Designing an antibody against a Kordiimonas helix-turn-helix protein

The target is a helix-turn-helix domain-containing protein from Kordiimonas sp., possibly a single domain of it.

Target sequence: MDNLKRTIGQRVKLLRSARHLSQEQLAEEIGRGISSISKLERGIMMPGIDTLVLLAGALNCSLDDFVRPLEDTAMKAKGRGERAHLDQEAWAVLANLDNVELKAVISTARAISDLHKSRS

Starting antibody Fv, numbered sequentially along each chain: VH: QVQLVESGGGVVQPGRSLRLSCAASGFNIPYHVLHWVRQAPGKGLEWVALIKQDASEKYYADSVKGRFTISRDNSKNTVYLQVNTLRAEDTALYYCARQLLRDDPPNVIILKYWGQGTLVTVSS VL: QSVLTQPPSVSAAPGQMVTISCSGSSSNFEKNLFSWYQHLPGTAPKLLIYDNNKRVSGIPDRFSGSKSGTSVTLGITGLQTGDEADYYCGTADSSLQRMVFGGGTKLTVL

Modelled complex:
């Protein structure tokens, strides 16, 4: 529990700072107190699931992003920012396709994957 | 940074239709409540419609109910307002706006982010 | 239909103070949370105050809001010529699923 509070707090601070938001601005975005955001970021208070959902919307991320260990952050953050955007864009595009269209996309993606494996 | 850009306005004859677009960036529209608000020449702001995170939940002002339809396309991160059977009184600058997140959104509506608007002129 | 009534206009000299009232037509507004918007011609509306009295980050503290019953008030002190604009109150309607704006108040700084 204490490790999880610390992880969530550090993740929230990282994501907020990346978006150039003050704690006041983040509190404003989700209808919480500034003190609550400060305590949460310092790992003193465990946020409720309701607060995490609001934070995910405000910080344009998933709930999963709050619980990943920070030890991989430097390496993952450099590559993950662009990869996370591409993943989101791919899911948004795929969500609007019918089954015939989606099968065509999967076939193309499989061909690219097979080509990549033949190079290794 | 949150940005909203409206388009699709123009000059049309009464009885015709237009589709207005609100292209969003800096956030994903399925996680937010989006609104259309209009201002007729010399008049105040009038709320028109909203679409909630659950896209099946849509609400309209009485003045446009049955003629206007709000919708969205997640792959284009865009909200639409289909404006049908246009009347002279629908002439207005149409704004797109994003509501702040709240635990109990039916009780609290706060429009912090706005586009610059798209002009619809209905004239014969 | 729920109605929010504002005076059509207010005016004062630079450096002075004004208040802009917004009165709900129904007791249903007594528990509502109100917001205030500034609208300069040629620009998008701008949120000033939310939750009756909370100032948006970056808005000067000379802007303030208060609520008593079904009425809310926007206060502006130290008036500047750049404050010349239309001001709107807004809240959820009686269904709590739709929004309503007041008719707007034109502020003139002279």
């Amino acid at each position: 529990m204490d490790n999880l509070k610390r992880t969530i707090g550090q993740r929230v601070k990282l994501l907020r700072s990346a978006r150039h938001l003050s704690q006041e601005q983040l509190a404003e975005e989700i209808g919480r107190g500034i003190s609550s955001i400060s305590k949460l970021e310092r790992g003193i208070m465990m946020p409720g699931i309701d607060t995490l959902v609001l934070l995910a919307g405000a910080l344009n991320c998933s709930l999963d992003d709050f619980v990943r260990p920070l030890e991989d952050t430097a390496m993952k953050a450099k590559g993950r920012g662009e990869r996370a955007h591409l993943d989101q864009e791919a899911w948004a595009v795929l969500a609007n396709l019918d089954n015939v269209e989606l099968k065509a996309v999967i076939s193309t993606a499989r061909a690219i994957s097979d080509l990549h494996k033949s190079r290794s | 940074q949150v940005q909203l850009v409206e388009s699709g306005g123009g000059v049309v004859q009464p009885g015709r239709s237009l589709r207005l677009s609100c292209a969003a960036s800096g956030f994903n529209i399925p996680y937010h409540v989006l609104h259309w608000v209009r201002q007729a020449p010399g008049k105040g702001l009038e709320w028109v419609a909203l679409i909630k995170q659950d896209a099946s939940e849509k609400y309209y002002a009485d003045s446009v109910k049955g003629r206007f339809t709000i919708s969205r396309d997640n792959s284009k991160n865009t909200v639409y307002l289909q404006v049908n059977t246009l009347r002279a009184e629908d002439t207005a600058l149409y704004y797109c706006a994003r509501q702040l997140l709240r635990d109990d959104p039916p009780n609290v509506i706060i429009l912090k982010y706005w586009g610059q608007g798209t002009l619809v002129t209905v004239s014969s | 239909q729920s109605v929010l009534t504002q005076p059509p206009s207010v005016s004062a000299a630079p450096g002075q103070m004004v208040t802009i009232s917004c009165s709900g037509s129904s007791s249903n507004f007594e528990k509502n949370l109100f917001s205030w918007y500034q609208h300069l011609p040629g620009t998008a509306p701008k949120l000033l105050i939310y939750d009756n009295n909370k100032r948006v980050s970056g808005i000067p503290d000379r802007f303030s809001g208060s609520k008593s019953g079904t009425s809310v008030t926007l206060g502006i002190t130290g008036l500047q010529t750049g404050d010349e604009a239309d001001y709107y109150c807004g809240t959820a309607d009686s269904s709590l699923q739709r929004m309503v704006f007041g008719g707007g108040t034109k502020l003139t700084v002279l």

All structures and binding changes here are computed predictions, not measurements.

What does heavy D103E do? Asp103, in CDR-H3, forms a salt bridge with target Arg32 but also lies near the like-charged target Asp50. Predicted binding is essentially unchanged, so the starting design remains the running best. Glu103 keeps the bridge and now rests against Asp50. The longer acid probably preserves both the attraction and the repulsion.

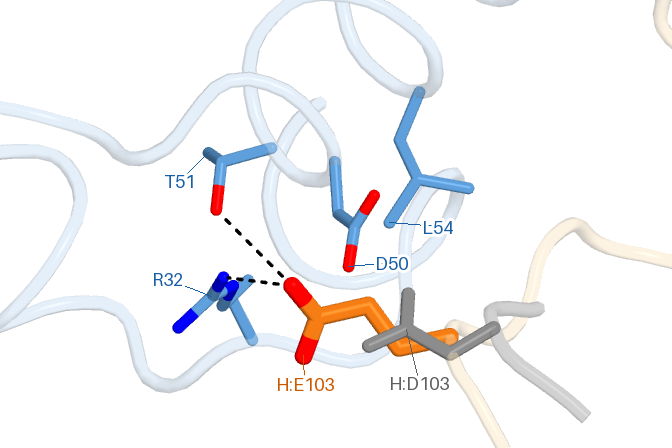
Heavy D103E near target Arg32 and Asp50, with the old side chain gray, the new one orange and target residues blue. The close-ups each come from a single predicted structure, whose polar contacts are dashed; the description keeps to bonds found in a majority of the models.

How does heavy N28E fare? Asn28, in CDR-H1, hydrogen-bonds to target Asn60. The mutation is predicted to be harmless, but brings no gain and is not kept. Glu28 only grazes Asn60, which suggests that this hydrogen bond contributes little to the starting interface.

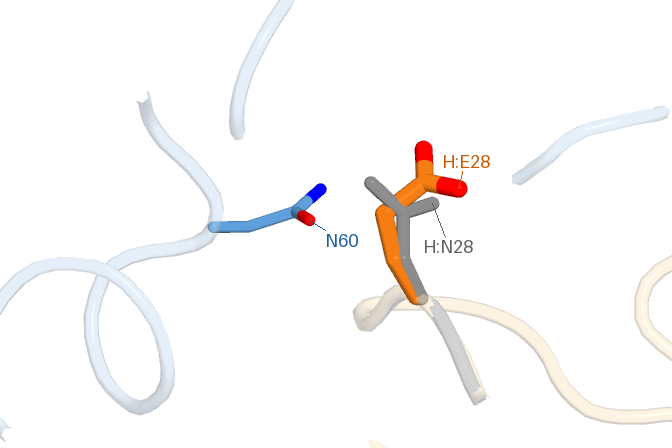
Heavy N28E beside target Asn60, with the old binder laid onto the new pose.

What happens when heavy G26S and Y113M are combined with light Y50I? Heavy Gly26 hydrogen-bonds through its backbone to target Arg19, heavy Tyr113 packs against and hydrogen-bonds to target Glu29, and light Tyr50 lies against target Glu28. Predicted affinity stays about level, and the running best stands.

Ser26 retains the backbone bond, Met113 has no lasting contact, and Ile50 hardly reaches Glu28. Heavy Lys112 also loses its salt bridge to Glu29, while light Val56 settles against Glu28. Both tyrosines seem dispensable, though gains and losses could be cancelling.

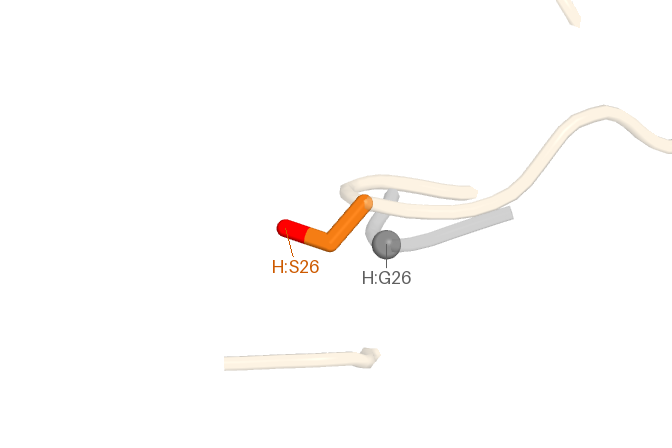
Heavy G26S, with no target residue close enough to draw.

What about heavy F27T, L100Y and K112Y together? Phe27 only brushes target Asn60. In CDR-H3, Leu100 packs against target Glu29, and Lys112 forms salt bridges with target Glu28 and Glu29. Predicted binding is sharply reduced, and the mutations are dropped. The variant cannot be placed reliably on the target. Losing a positive charge beside these acids, or crowding them with aromatic rings, could be responsible, but the effects cannot be separated.

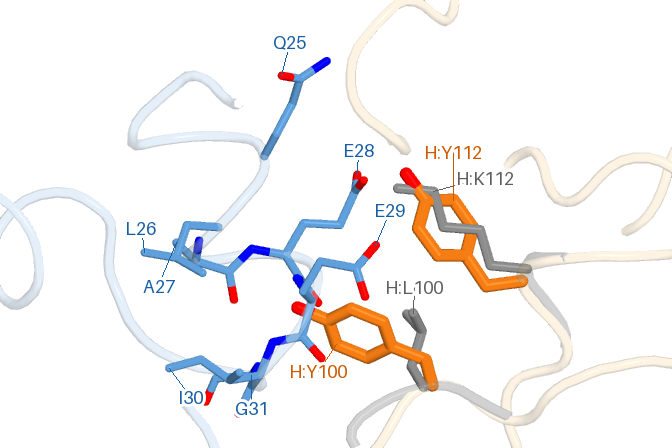
Heavy L100Y and K112Y near target Glu28 and Glu29, with the variant laid onto the earlier design's pose.

How do heavy R98Y, D103K and K112Y affect the complex? All three original residues form salt bridges: Arg98 with target Glu29, Asp103 with target Arg32, and Lys112 with target Glu28 and Glu29. This design is a far poorer predicted binder and is set aside. Its position on the target is uncertain. Lys103 might suit target Asp50, but it would face the positive Arg32, while neither tyrosine supplies a charge for the glutamates. Disrupted charge pairing is a plausible collective cause.

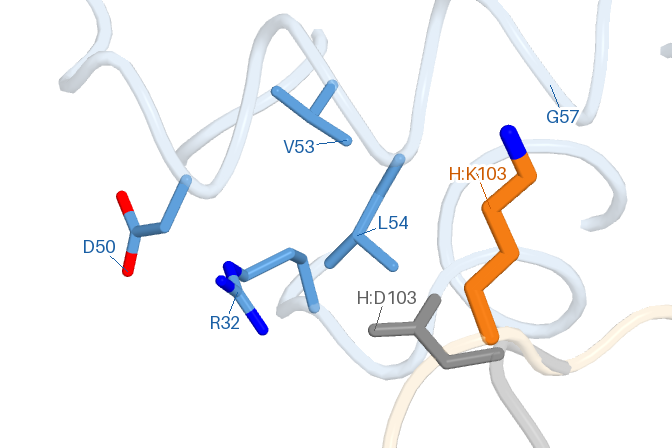
Heavy D103K near target Arg32, Asp50 and Leu54.

What follows from heavy R102N alone? Arg102, in CDR-H3, hydrogen-bonds to the backbone of target Glu28 and packs against target Gly31. Predicted affinity falls steeply, so arginine stays. No dependable binding geometry emerges, but this single mutation isolates the importance of the position. Arginine's length and positive charge probably suit the backbone carbonyls where the target helix ends, and the short, neutral asparagine offers neither.

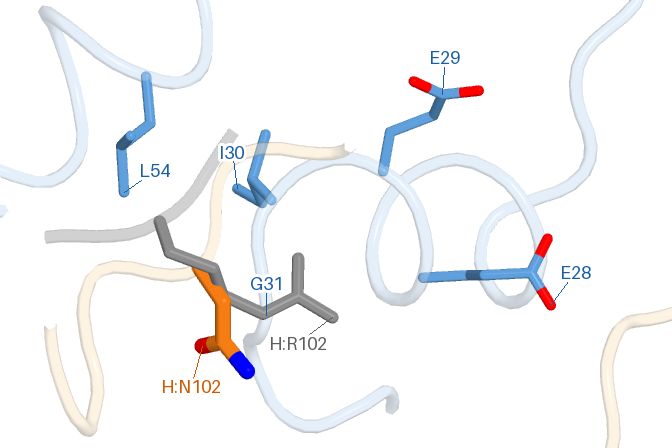
Heavy R102N near target Glu28 to Gly31, with the variant laid onto the earlier design's pose.

What is the effect of heavy R98Y, L101F and Y113I? Arg98 and Tyr113 both engage target Glu29. Leu101 makes a backbone-to-backbone hydrogen bond with that residue and packs against target Leu54, Gly57 and Ala58. The combination is expected to hurt badly and is discarded. With no trustworthy model of the complex, the cause is open. Since Tyr113 has already been replaced without predicted harm, the lost arginine charge and the bulkier ring at 101 are the likelier suspects.

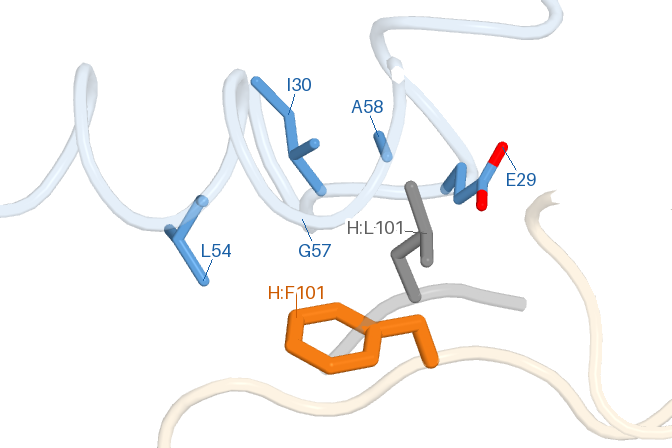
Heavy L101F near target Glu29, Leu54, Gly57 and Ala58.

Where does heavy L101N lead when joined by light V56P and L96G? Heavy Leu101 occupies the nonpolar patch around target Leu54, light Val56 skims target Glu28, and light Leu96 has no stable contact. Predicted binding is greatly reduced, leaving the running best as it was. The model finds no convincing placement. A polar amide would suit the Leu54 patch poorly, although the proline and glycine could also disturb the light-chain loops.

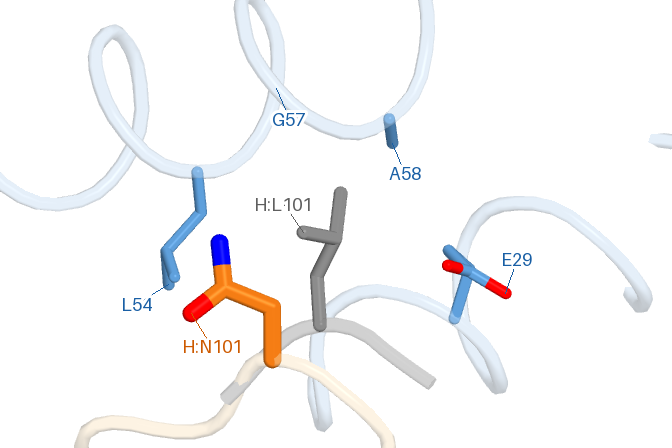
Heavy L101N near target Glu29, Leu54, Gly57 and Ala58.

What does heavy D104P bring? Asp104 sits in CDR-H3 and makes no consistent contact with the target. Predicted binding is improved, and this design becomes the running best.

Pro104 does not engage the target either. However, heavy Arg102 gains a hydrogen bond to the backbone of target Glu29 and light Ser57 packs against target Glu24, while heavy Lys112 gives up its bridge to Glu29. Proline may steady the loop in a useful shape, and removing a negative charge may help near an acidic surface.

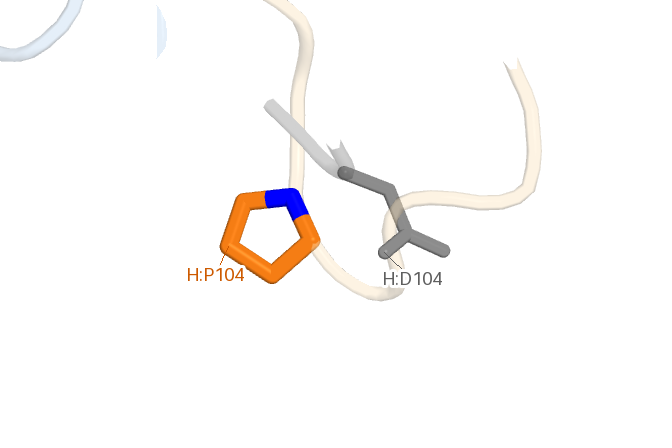
Heavy D104P, with no target residue close enough to draw.

With Pro104 in place, what do heavy H32Y and P106S and light V56A do? Heavy His32, in CDR-H1, hydrogen-bonds to the backbone of target Gly57. Heavy Pro106 has no regular contact, and light Val56 is at the fringe of target Glu28. Predicted affinity rises, and all three mutations enter the running best.

Tyr32 keeps the Gly57 bond and adds one to target Glu29, which heavy Tyr113 stops hydrogen-bonding to. Light Ser57 gains a hydrogen bond to Glu28, while Ser106 and Ala56 make little or no contact. Tyrosine's longer reach is a possible explanation, but it is not tested alone.

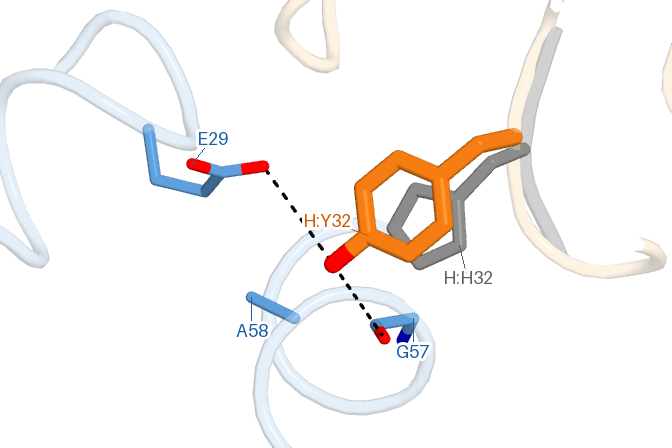
Heavy H32Y near target Glu29, Gly57 and Ala58.

How does this running best respond to heavy Y31Q, R98H and K112H? Tyr31 packs against target Gly57, while Arg98 and Lys112 form salt bridges with target Glu29 and Glu28, respectively. The set is predicted to be very harmful and is not carried forward. No well-defined complex results. Histidine is shorter and mostly uncharged at neutral pH, so it probably cannot maintain the bridges, and losing the ring at 31 may add to the cost.

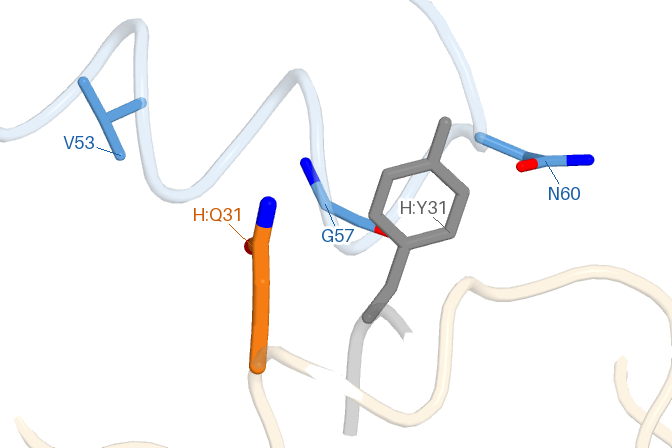
Heavy Y31Q near target Val53, Gly57 and Asn60.

What comes of heavy L101R and R102F with light S57Y? Leu101 lies against target Ile30, Leu54, Gly57 and Ala58, Arg102 binds the backbone of target Glu28 and Glu29, and Ser57 hydrogen-bonds to Glu28. Predicted affinity falls a long way, and the running best is retained.

The antibody shifts. Phe102 now meets target Val53, Leu54 and Gly57, while Arg101 lies against target Gly31. The backbone bonds from both positions disappear, as does the bridge from heavy Asp103 to target Arg32. Tyr57 packs against target Glu24 and Gln25 and keeps only its backbone bond to Glu28. Swapping the nonpolar and charged positions seems to pull the loop out of register.

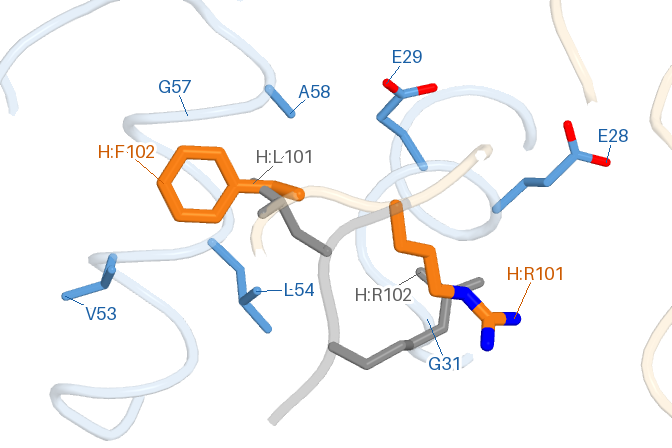
Heavy L101R and R102F near target Gly31, Val53, Leu54 and Gly57.

What about heavy Y32N and R102H with light S57I? Tyr32 hydrogen-bonds to target Glu29 and Gly57, Arg102 to the backbone of target Glu28 and Glu29, and Ser57 to Glu28. The result is a much poorer predicted binder, and none of these mutations is kept.

Asn32 loses steady contact. His102 still touches target Gly31 and bonds backbone-to-backbone with Glu29, but loses the bond to Glu28. Ile57 adds packing and retains its backbone bond, yet has no hydroxyl to offer. Extra packing apparently cannot replace these polar contacts, and losing Arg102 may suffice to explain the drop.

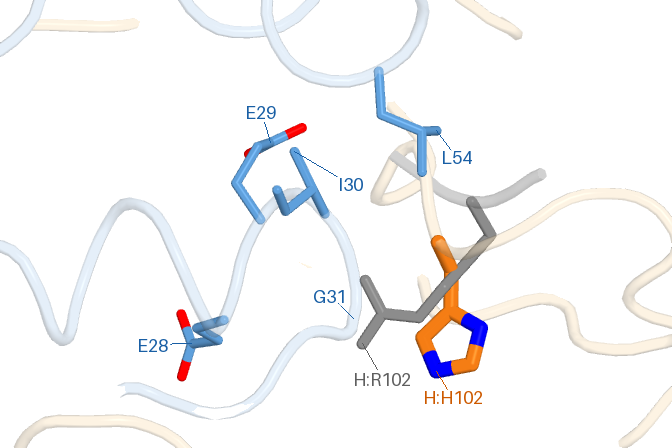
Heavy R102H near target Glu28, Glu29 and Gly31.

How do heavy P105G and light N32S and R98A play out? The original residues lie in CDR-H3, CDR-L1 and CDR-L3, respectively, and none touches the target consistently. Together the mutations are expected to help, giving a new running best.

The replacements also make no steady contact. Elsewhere, heavy Gly26 gains a backbone hydrogen bond to target Asp98, and heavy Asn28 bonds to the side chain and backbone of target Asn99. The loops may settle differently, but the contacts do not reveal which mutation matters or how.

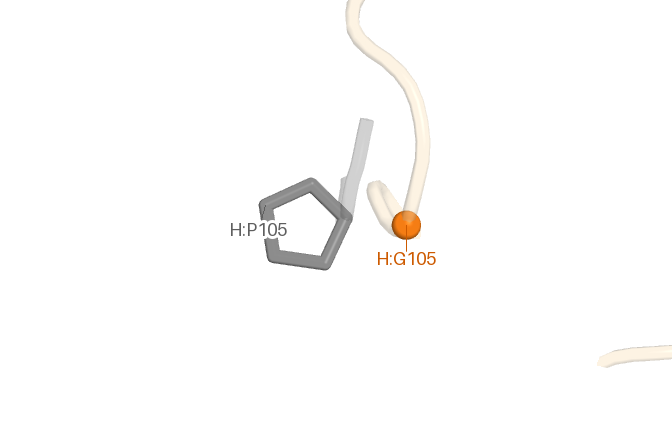
Heavy P105G, with no target residue close enough to draw.

The overall best design carries heavy H32Y, D104P, P105G and P106S with light N32S, V56A and R98A. Its interface is modelled confidently, and its predicted binding is far better than at the start.

Its sequence: VH: QVQLVESGGGVVQPGRSLRLSCAASGFNIPYYVLHWVRQAPGKGLEWVALIKQDASEKYYADSVKGRFTISRDNSKNTVYLQVNTLRAEDTALYYCARQLLRDPGSNVIILKYWGQGTLVTVSS VL: QSVLTQPPSVSAAPGQMVTISCSGSSSNFEKSLFSWYQHLPGTAPKLLIYDNNKRASGIPDRFSGSKSGTSVTLGITGLQTGDEADYYCGTADSSLQAMVFGGGTKLTVL

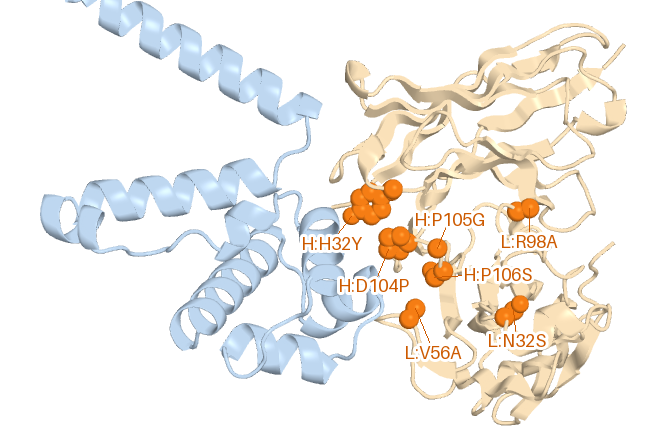
The whole final complex, with the target pale blue, the binder pale orange and side chains that differ from the start as orange spheres.

The predictions favor a CDR-H3 that grips target Glu28 to Arg32 and the neighboring nonpolar patch. Arginine at heavy 102, binding the target backbone, has the clearest support. Evidence from combined mutations also favors leucine at heavy 101 against target Ile30, Leu54, Gly57 and Ala58, leucine at heavy 100, and long, positive side chains at heavy 98 and 112 for target Glu29 and Glu28. Either acid serves at heavy 103 opposite target Arg32.

Around this core, the best design uses heavy Tyr32 to bond to target Gly57, heavy Gly26 and Asn28 to reach target Asp98 and Asn99, and light Ser57 to bond to target Glu28. The predictions argue against removing the core's charges, replacing Leu101 with a bulkier or polar residue, or exchanging the roles of 101 and 102. They favor keeping that core and adjusting loop residues outside the contact surface, as proline at heavy 104 illustrates.